# Mutating a helical minibinder against ribosomal protein uL5

A loop phenylalanine beside a sheet of strands was the landmark of this site on uL5, a protein of the bacterial large ribosomal subunit. The binder was a 63-residue, three-helix miniprotein. Every structure and binding change here was computed, not measured.

Target sequence: MSALQQFNKEIVPALKEKLGVKNIHSVPRIEKVVVSVGIGSLATRKSVKDFDEFEKNLIKITGQKPTLIKSRKSISNFKLREGMPVMYKVTLRRARAYDFLARFVKVVLPRLRDFSGLSSKSFDQKGNMNIGLVNYNIFPELNVDDVNTPMGLQITIVTSTTSTERSKALLQELGLLFK

Starting binder: SDEDEVQIYMVMNMIRMFIQNGMKDPEALSDIMQEFIDQLDPSPETRAYMESLVEKGKKIIAQ

A model of the two together, with the target as the first chain:
Amino acid sequence: MSALQQFNKEIVPALKEKLGVKNIHSVPRIEKVVVSVGIGSLATRKSVKDFDEFEKNLIKITGQKPTLIKSRKSISNFKLREGMPVMYKVTLRRARAYDFLARFVKVVLPRLRDFSGLSSKSFDQKGNMNIGLVNYNIFPELNVDDVNTPMGLQITIVTSTTSTERSKALLQELGLLFK
Amino acid sequence: SDEDEVQIYMVMNMIRMFIQNGMKDPEALSDIMQEFIDQLDPSPETRAYMESLVEKGKKIIAQ
């Protein structure tokens, strides 16, 4: 049973009761999960020449080919020019989003040595959760030989609700631990 | 909205880079990041969120 099927069958009824909503269509859900790796000079102090490593690693982590994002602005005192590569981004929806979150909760988070729960302050004003990882080598899909350049990874979980309370309840039912 | 998301990720990455590379002065972090944010000229909602990220980074440095 896929993580999305498990969500629909087991978690949605639990959330409906927990949140006291009358309509199952009012139960919050995951709209998308955005996974990104900053690759430009702004994201690293090193000149990074081979972006293929980051693309391949994101495919392994997410199961989806990332999009290369280039800057739309030039900011000369930060050495940023329009057209410069700044990140790889993967947007996961539906089954792929839920499958990724399940692996993240069950496999990736337990590997963090000092993890005691996510802070509720990591929600933005729109109810989205933002998680930064120092090094994406924490993902079990990557072997030692796959990571020649250690990179940070950003995970943004976009929910169907703007309520931080409801977004937190959703993520708790999906297995995310909060402080 | 997509451009705002990219800009937020750029701000997050810069803050992380400064902290990882040993930035010790919270006000220096704030000054640098405010200049960068001003030049990005994001929407008011996005600016408020970016500024909250800078404040979080300052607290990390101060501890």

That phenylalanine, target Phe78, was initially surrounded by binder Met14, Ile32, Glu35 and Phe36. Helix 1 lay across the target's strands, while helix 3 reached target Asp124 and Asn130. Below, mutations are always in the binder, and the parent is the best design so far.

## Phe36→Met

The Phe36→Met design was dropped, with weaker predicted binding. In helix 2, Phe36 had rested against target Ile75 and Phe78, whereas the mutant could not be placed reliably. Methionine is also hydrophobic, so the ring's shape and rigidity probably mattered.

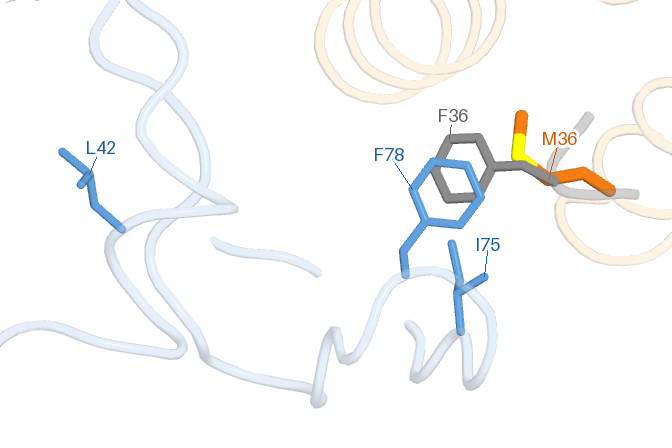
Phe36→Met, with the old side chain gray, the new one orange, and target Leu42, Ile75 and Phe78 blue. Only one of the repeated predictions is pictured each time, with dashes for its possible hydrogen bonds; the text follows the consensus of the predictions, so the two can differ.

## Asn21→Ser + Phe36→Asp + Gln39→Lys

With Asn21→Ser + Phe36→Asp + Gln39→Lys, predicted binding declined. Asn21 had no consistent partner, but Gln39 had touched target Ile75 and hydrogen-bonded to target Asn77. No dependable complex emerged. A charge in place of Phe36's ring was a plausible cause, though not an isolated one.

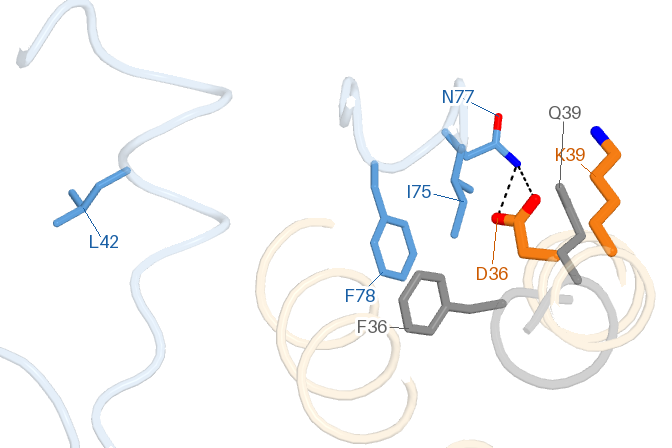
Phe36→Asp + Gln39→Lys beside target Ile75, Asn77 and Phe78.

## Asn21→Tyr + Glu45→Arg + Tyr49→Phe

The Asn21→Tyr + Glu45→Arg + Tyr49→Phe mutant was expected to bind less tightly than the parent. In helix 3, Glu45 had grazed target Gln125 and Lys126, and Tyr49 had hydrogen-bonded to target Asn130. Removing the tyrosine hydroxyl may have hurt, but the new arrangement was too uncertain to tell.

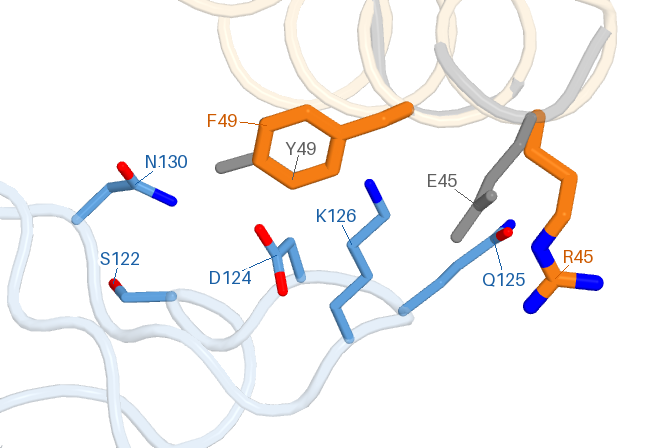
Tyr49→Phe + Glu45→Arg, overlaid on the parent's pose, near target Asp124, Gln125, Lys126 and Asn130.

## Glu3→Thr + Arg16→Asp + Gln39→Leu

Glu3→Thr + Arg16→Asp + Gln39→Leu underperformed the parent in the prediction. In helix 1, Glu3 had met target Arg72, and Arg16 had met target Gly152. The mutant found no convincing placement. It removed one charge, reversed another and gave up the amide that bonded to target Asn77, any of which could have contributed.

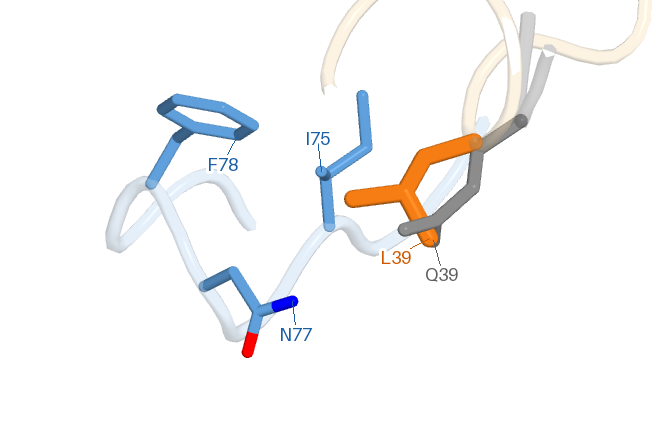
Gln39→Leu with target Ile75, Asn77 and Phe78.

## Met12→Asn + Arg16→Asn + Gln39→Glu

Given Met12→Asn + Arg16→Asn + Gln39→Glu, the design was expected to fall short of the parent. Met12 had lain against target Asn130 and Gln154. Shortening both helix 1 side chains perhaps left the strands poorly covered, although there was no trustworthy complex to inspect.

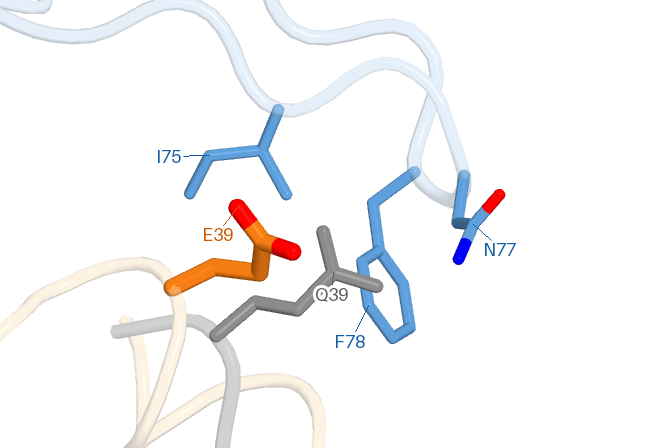
Gln39→Glu near target Ile75, Asn77 and Phe78.

## Glu35→Asp + Phe36→Asn + Lys56→Asn

Glu35→Asp + Phe36→Asn + Lys56→Asn was discarded for poorer predicted binding. Glu35 had hydrogen-bonded to target Asn77 and, like Phe36, touched target Phe78, while Lys56 only brushed target Ser122. The mutant's position was unresolved, but the decline was consistent with the earlier losses of the Phe36 ring.

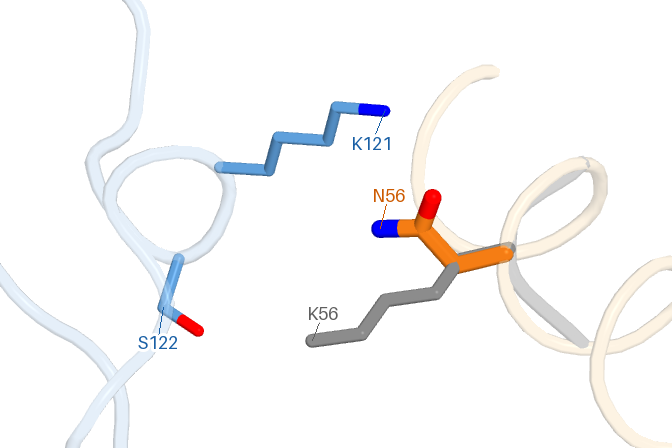
Lys56→Asn, overlaid on the parent's pose, by target Lys121 and Ser122.

## Arg16→Glu + Phe36→Met + Glu45→Asp

Arg16→Glu + Phe36→Met + Glu45→Asp brought a decline in computed binding. No reliable contacts could be read. Phe36→Met had already been unfavorable alone, so this said little about reversing the charge beside target Gly152 or shortening Glu45.

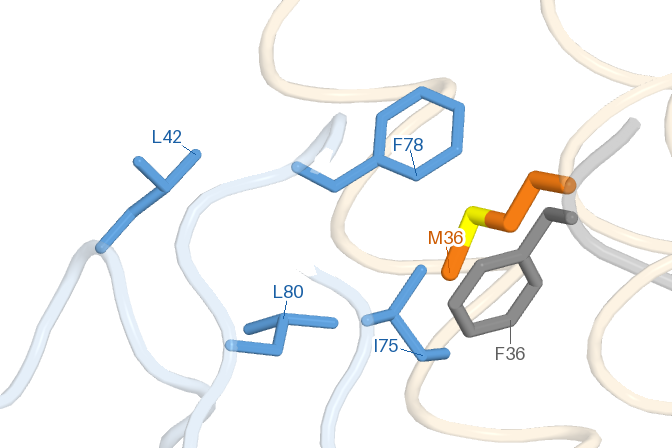
Phe36→Met among target Leu42, Ile75, Phe78 and Leu80.

## Asn13→Gln + Met14→Phe + Met17→Phe

The Asn13→Gln + Met14→Phe + Met17→Phe mutant was predicted to bind about as well as the parent, which stayed. Asn13 had scarcely reached target Gly38, whereas Gln13 hydrogen-bonded to target Ser36. Phe14 kept target Phe78 and added target Ile39, and Phe17 found target Gly40. However, Glu35 lost its hydrogen bond to target Asn77 and its contact with Phe78, so gains and losses may have cancelled.

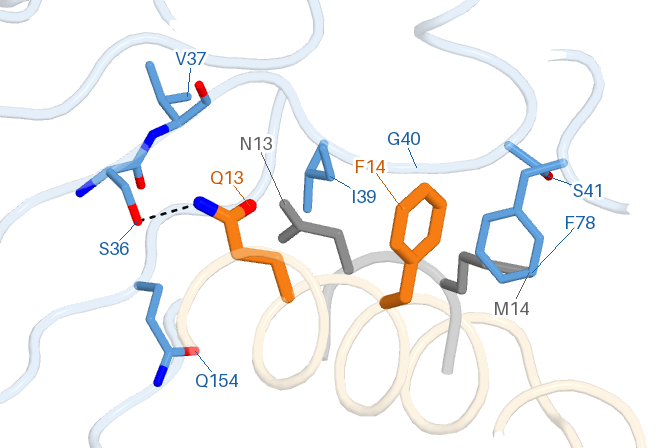
Asn13→Gln + Met14→Phe with target Ser36, Ile39, Phe78 and Gln154.

## Asn13→His

Asn13→His outperformed the parent in predicted binding and was carried forward. Where asparagine had hardly made contact, histidine hydrogen-bonded to target Ser36 and the Gly38 backbone, and settled against target Val37 and Gly38. Its ring can both donate and accept hydrogen bonds, which probably suited this strand. Binder Leu40 lost its contact with target Ile75.

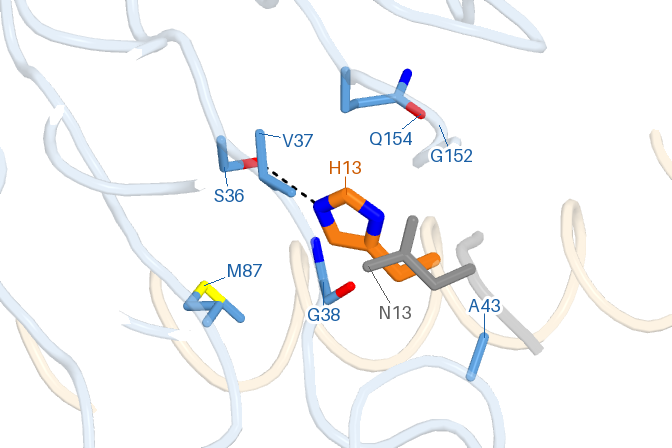
Asn13→His beside target Ser36, Val37 and Gly38.

## Gln39→Glu

Given Gln39→Glu, the design was expected to roughly equal its His13 parent and was not kept. Glutamate retained the contact with target Ile75 but lost the hydrogen bond to target Asn77, suggesting that this bond contributed little.

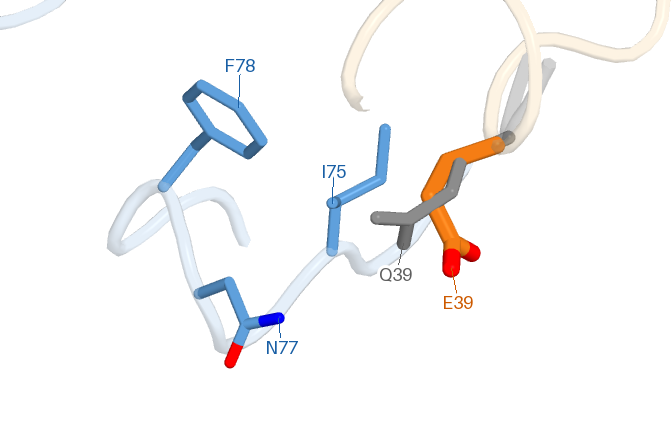
Gln39→Glu alongside target Ile75, Asn77 and Phe78.

## Met12→His

The Met12→His design was dropped, with far weaker predicted binding. Flexible methionine had fitted against target Asn130 and Gln154, and with histidine no credible complex formed. A rigid ring may have been hard to accommodate among this parent's side chains.

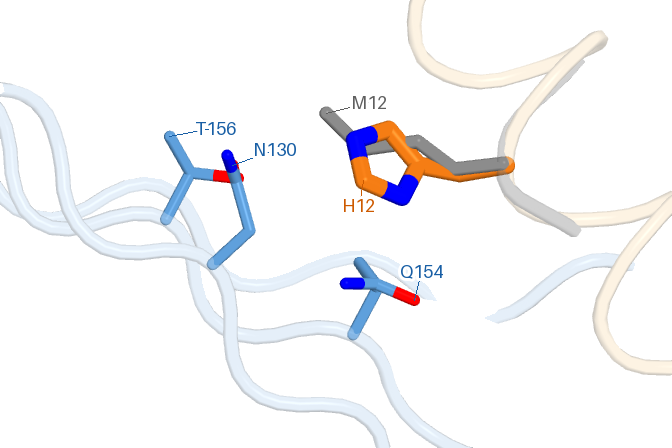
Met12→His, overlaid on the parent's pose, near target Asn130, Gln154 and Thr156.

## Tyr9→Leu + Met12→His + Gln39→Glu

With Tyr9→Leu + Met12→His + Gln39→Glu, predicted binding improved, and all three mutations joined the parent. Tyr9 had covered target Val34, Met87, Lys89 and Thr156, while the smaller Leu9 met target Ser36, Met87 and Gln154. His12 kept methionine's partners and added a hydrogen bond to target Gln154. Glu39 stayed on target Ile75, and binder Glu5 gained a salt bridge to target Lys89.

Histidine at 12 had been very unfavorable alone, so context mattered. Shrinking residue 9, one helical turn away, possibly made room for it, although that pair was never tested without Glu39.

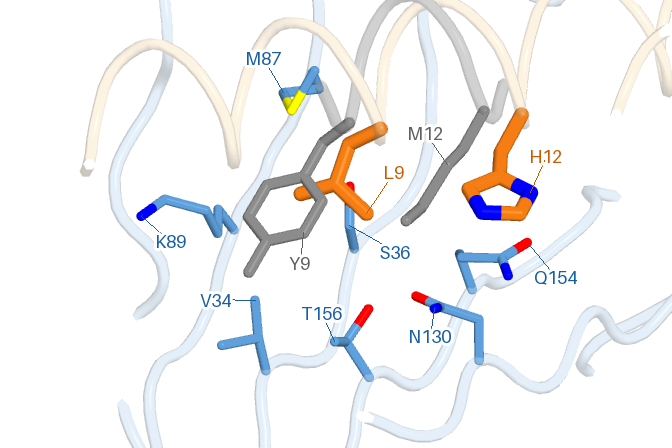
Tyr9→Leu + Met12→His with target Ser36, Met87, Asn130 and Gln154.

## Leu29→Phe + Asp41→Ser + Lys59→Glu

The Leu29→Phe + Asp41→Ser + Lys59→Glu mutant was expected to bind more tightly and became the parent. Lys59 had sat near target Lys121, so glutamate may have relieved repulsion, even without a lasting contact of its own. Residue 29 had no steady target partner before or after, and loop residue 41 still only skimmed target Lys73. Binder Asn21 gained a contact with target Arg45. No single mutation could be credited.

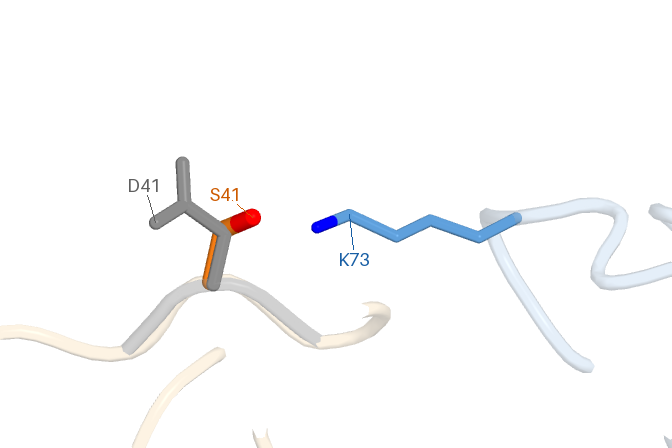
Asp41→Ser near target Lys73.

## Arg16→Asn

Arg16→Asn underperformed the parent in modelled binding. By now, Arg16 hydrogen-bonded to target Gln154 and the Leu133 backbone, and the shorter asparagine hardly reached either. Binder Leu9 also slipped off target Ser36 and Gln154. Lost reach was a likely explanation.

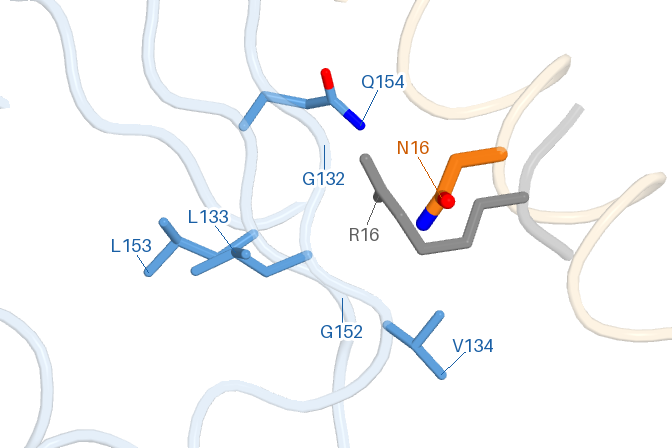
Arg16→Asn with target Leu133, Gly152 and Gln154.

## Arg16→Asn + Gln20→Phe + Lys56→Gln

Given Arg16→Asn + Gln20→Phe + Lys56→Gln, the design was expected to roughly match the parent, which was retained. Here Asn16 did hydrogen-bond to target Gln154. Phe20 traded a hydrogen bond to the target Val134 backbone for packing along target Gly132, Leu133 and Val134. Gln56 kept lysine's bond to the target Lys121 backbone and added one to that of Phe123. Together, these mutations apparently offset the loss of arginine.

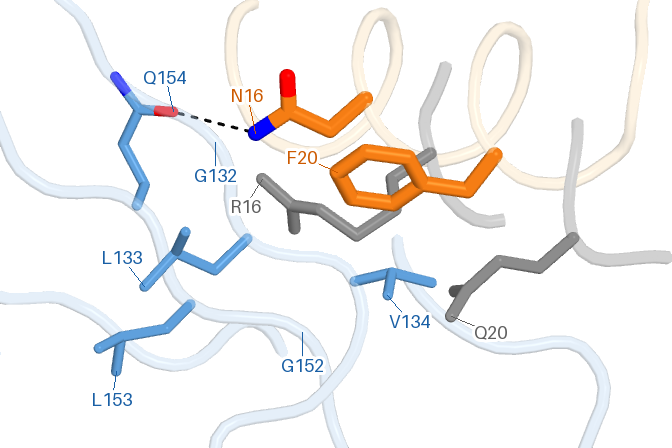
Arg16→Asn + Gln20→Phe by target Gly132, Leu133, Val134 and Gln154.

## Leu9→Phe + His13→Glu + Leu40→Tyr

Leu9→Phe + His13→Glu + Leu40→Tyr was rejected, with far poorer predicted binding. Leu9 and His13 had both contacted target Ser36, and Leu40 had made a backbone hydrogen bond to target Lys73. The mutant had no well-defined placement. Losing the His13 ring or restoring bulk near His12 could have been responsible, but the effects were not separated.

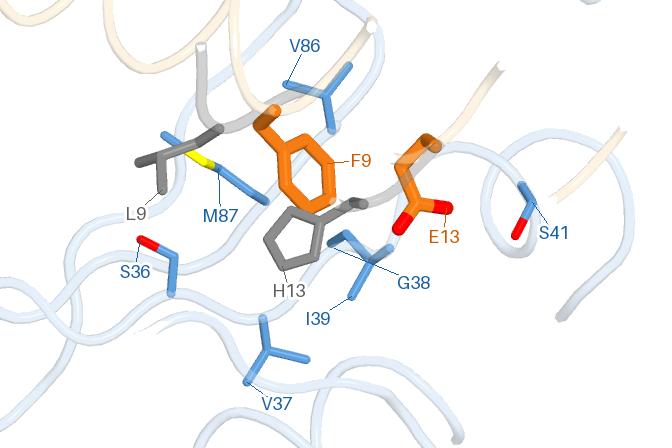
Leu9→Phe + His13→Glu near target Ser36, Val37, Gly38 and Met87.

## The resulting binder and what uL5 favored

The best design carried Tyr9→Leu + Met12→His + Asn13→His + Leu29→Phe + Gln39→Glu + Asp41→Ser + Lys59→Glu. Its predicted binding was far better than the start's, and its interface was modelled with confidence.

Final binder: SDEDEVQILMVHHMIRMFIQNGMKDPEAFSDIMQEFIDELSPSPETRAYMESLVEKGKEIIAQ

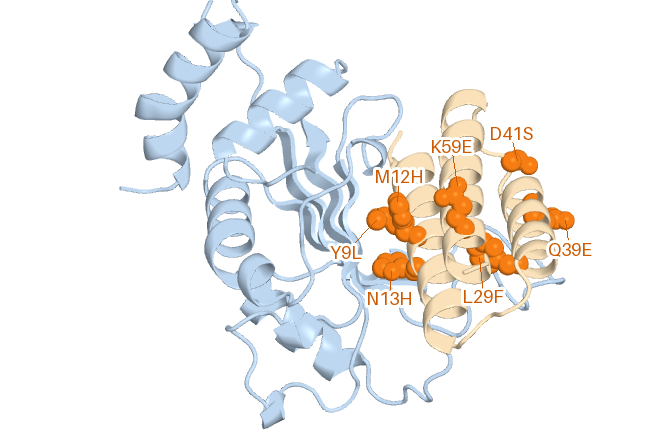
The final complex, with the target pale blue, the binder pale orange and mutated side chains as orange spheres.

Along helix 1, the predictions favored histidine at 13, bonded to target Ser36 and Gly38, the only gain traced to a single mutation. They also favored a compact leucine at 9 with histidine at 12, in a design carrying Glu39, and a long hydrogen-bond donor at 16. Binder Glu3 paired with target Arg72, and Glu5 with target Lys32 and Lys89.

On helix 2, they favored aromatic Phe36 against target Leu42, Ile75 and Phe78, while position 39 accepted glutamine or glutamate. On helix 3, the evidence for keeping Tyr49 and avoiding a positive charge at 59 came only from combined mutations. The clearest things to avoid, by these predictions, were removing the ring at 36, shortening Arg16 without compensation, and introducing His12 alone beside Tyr9.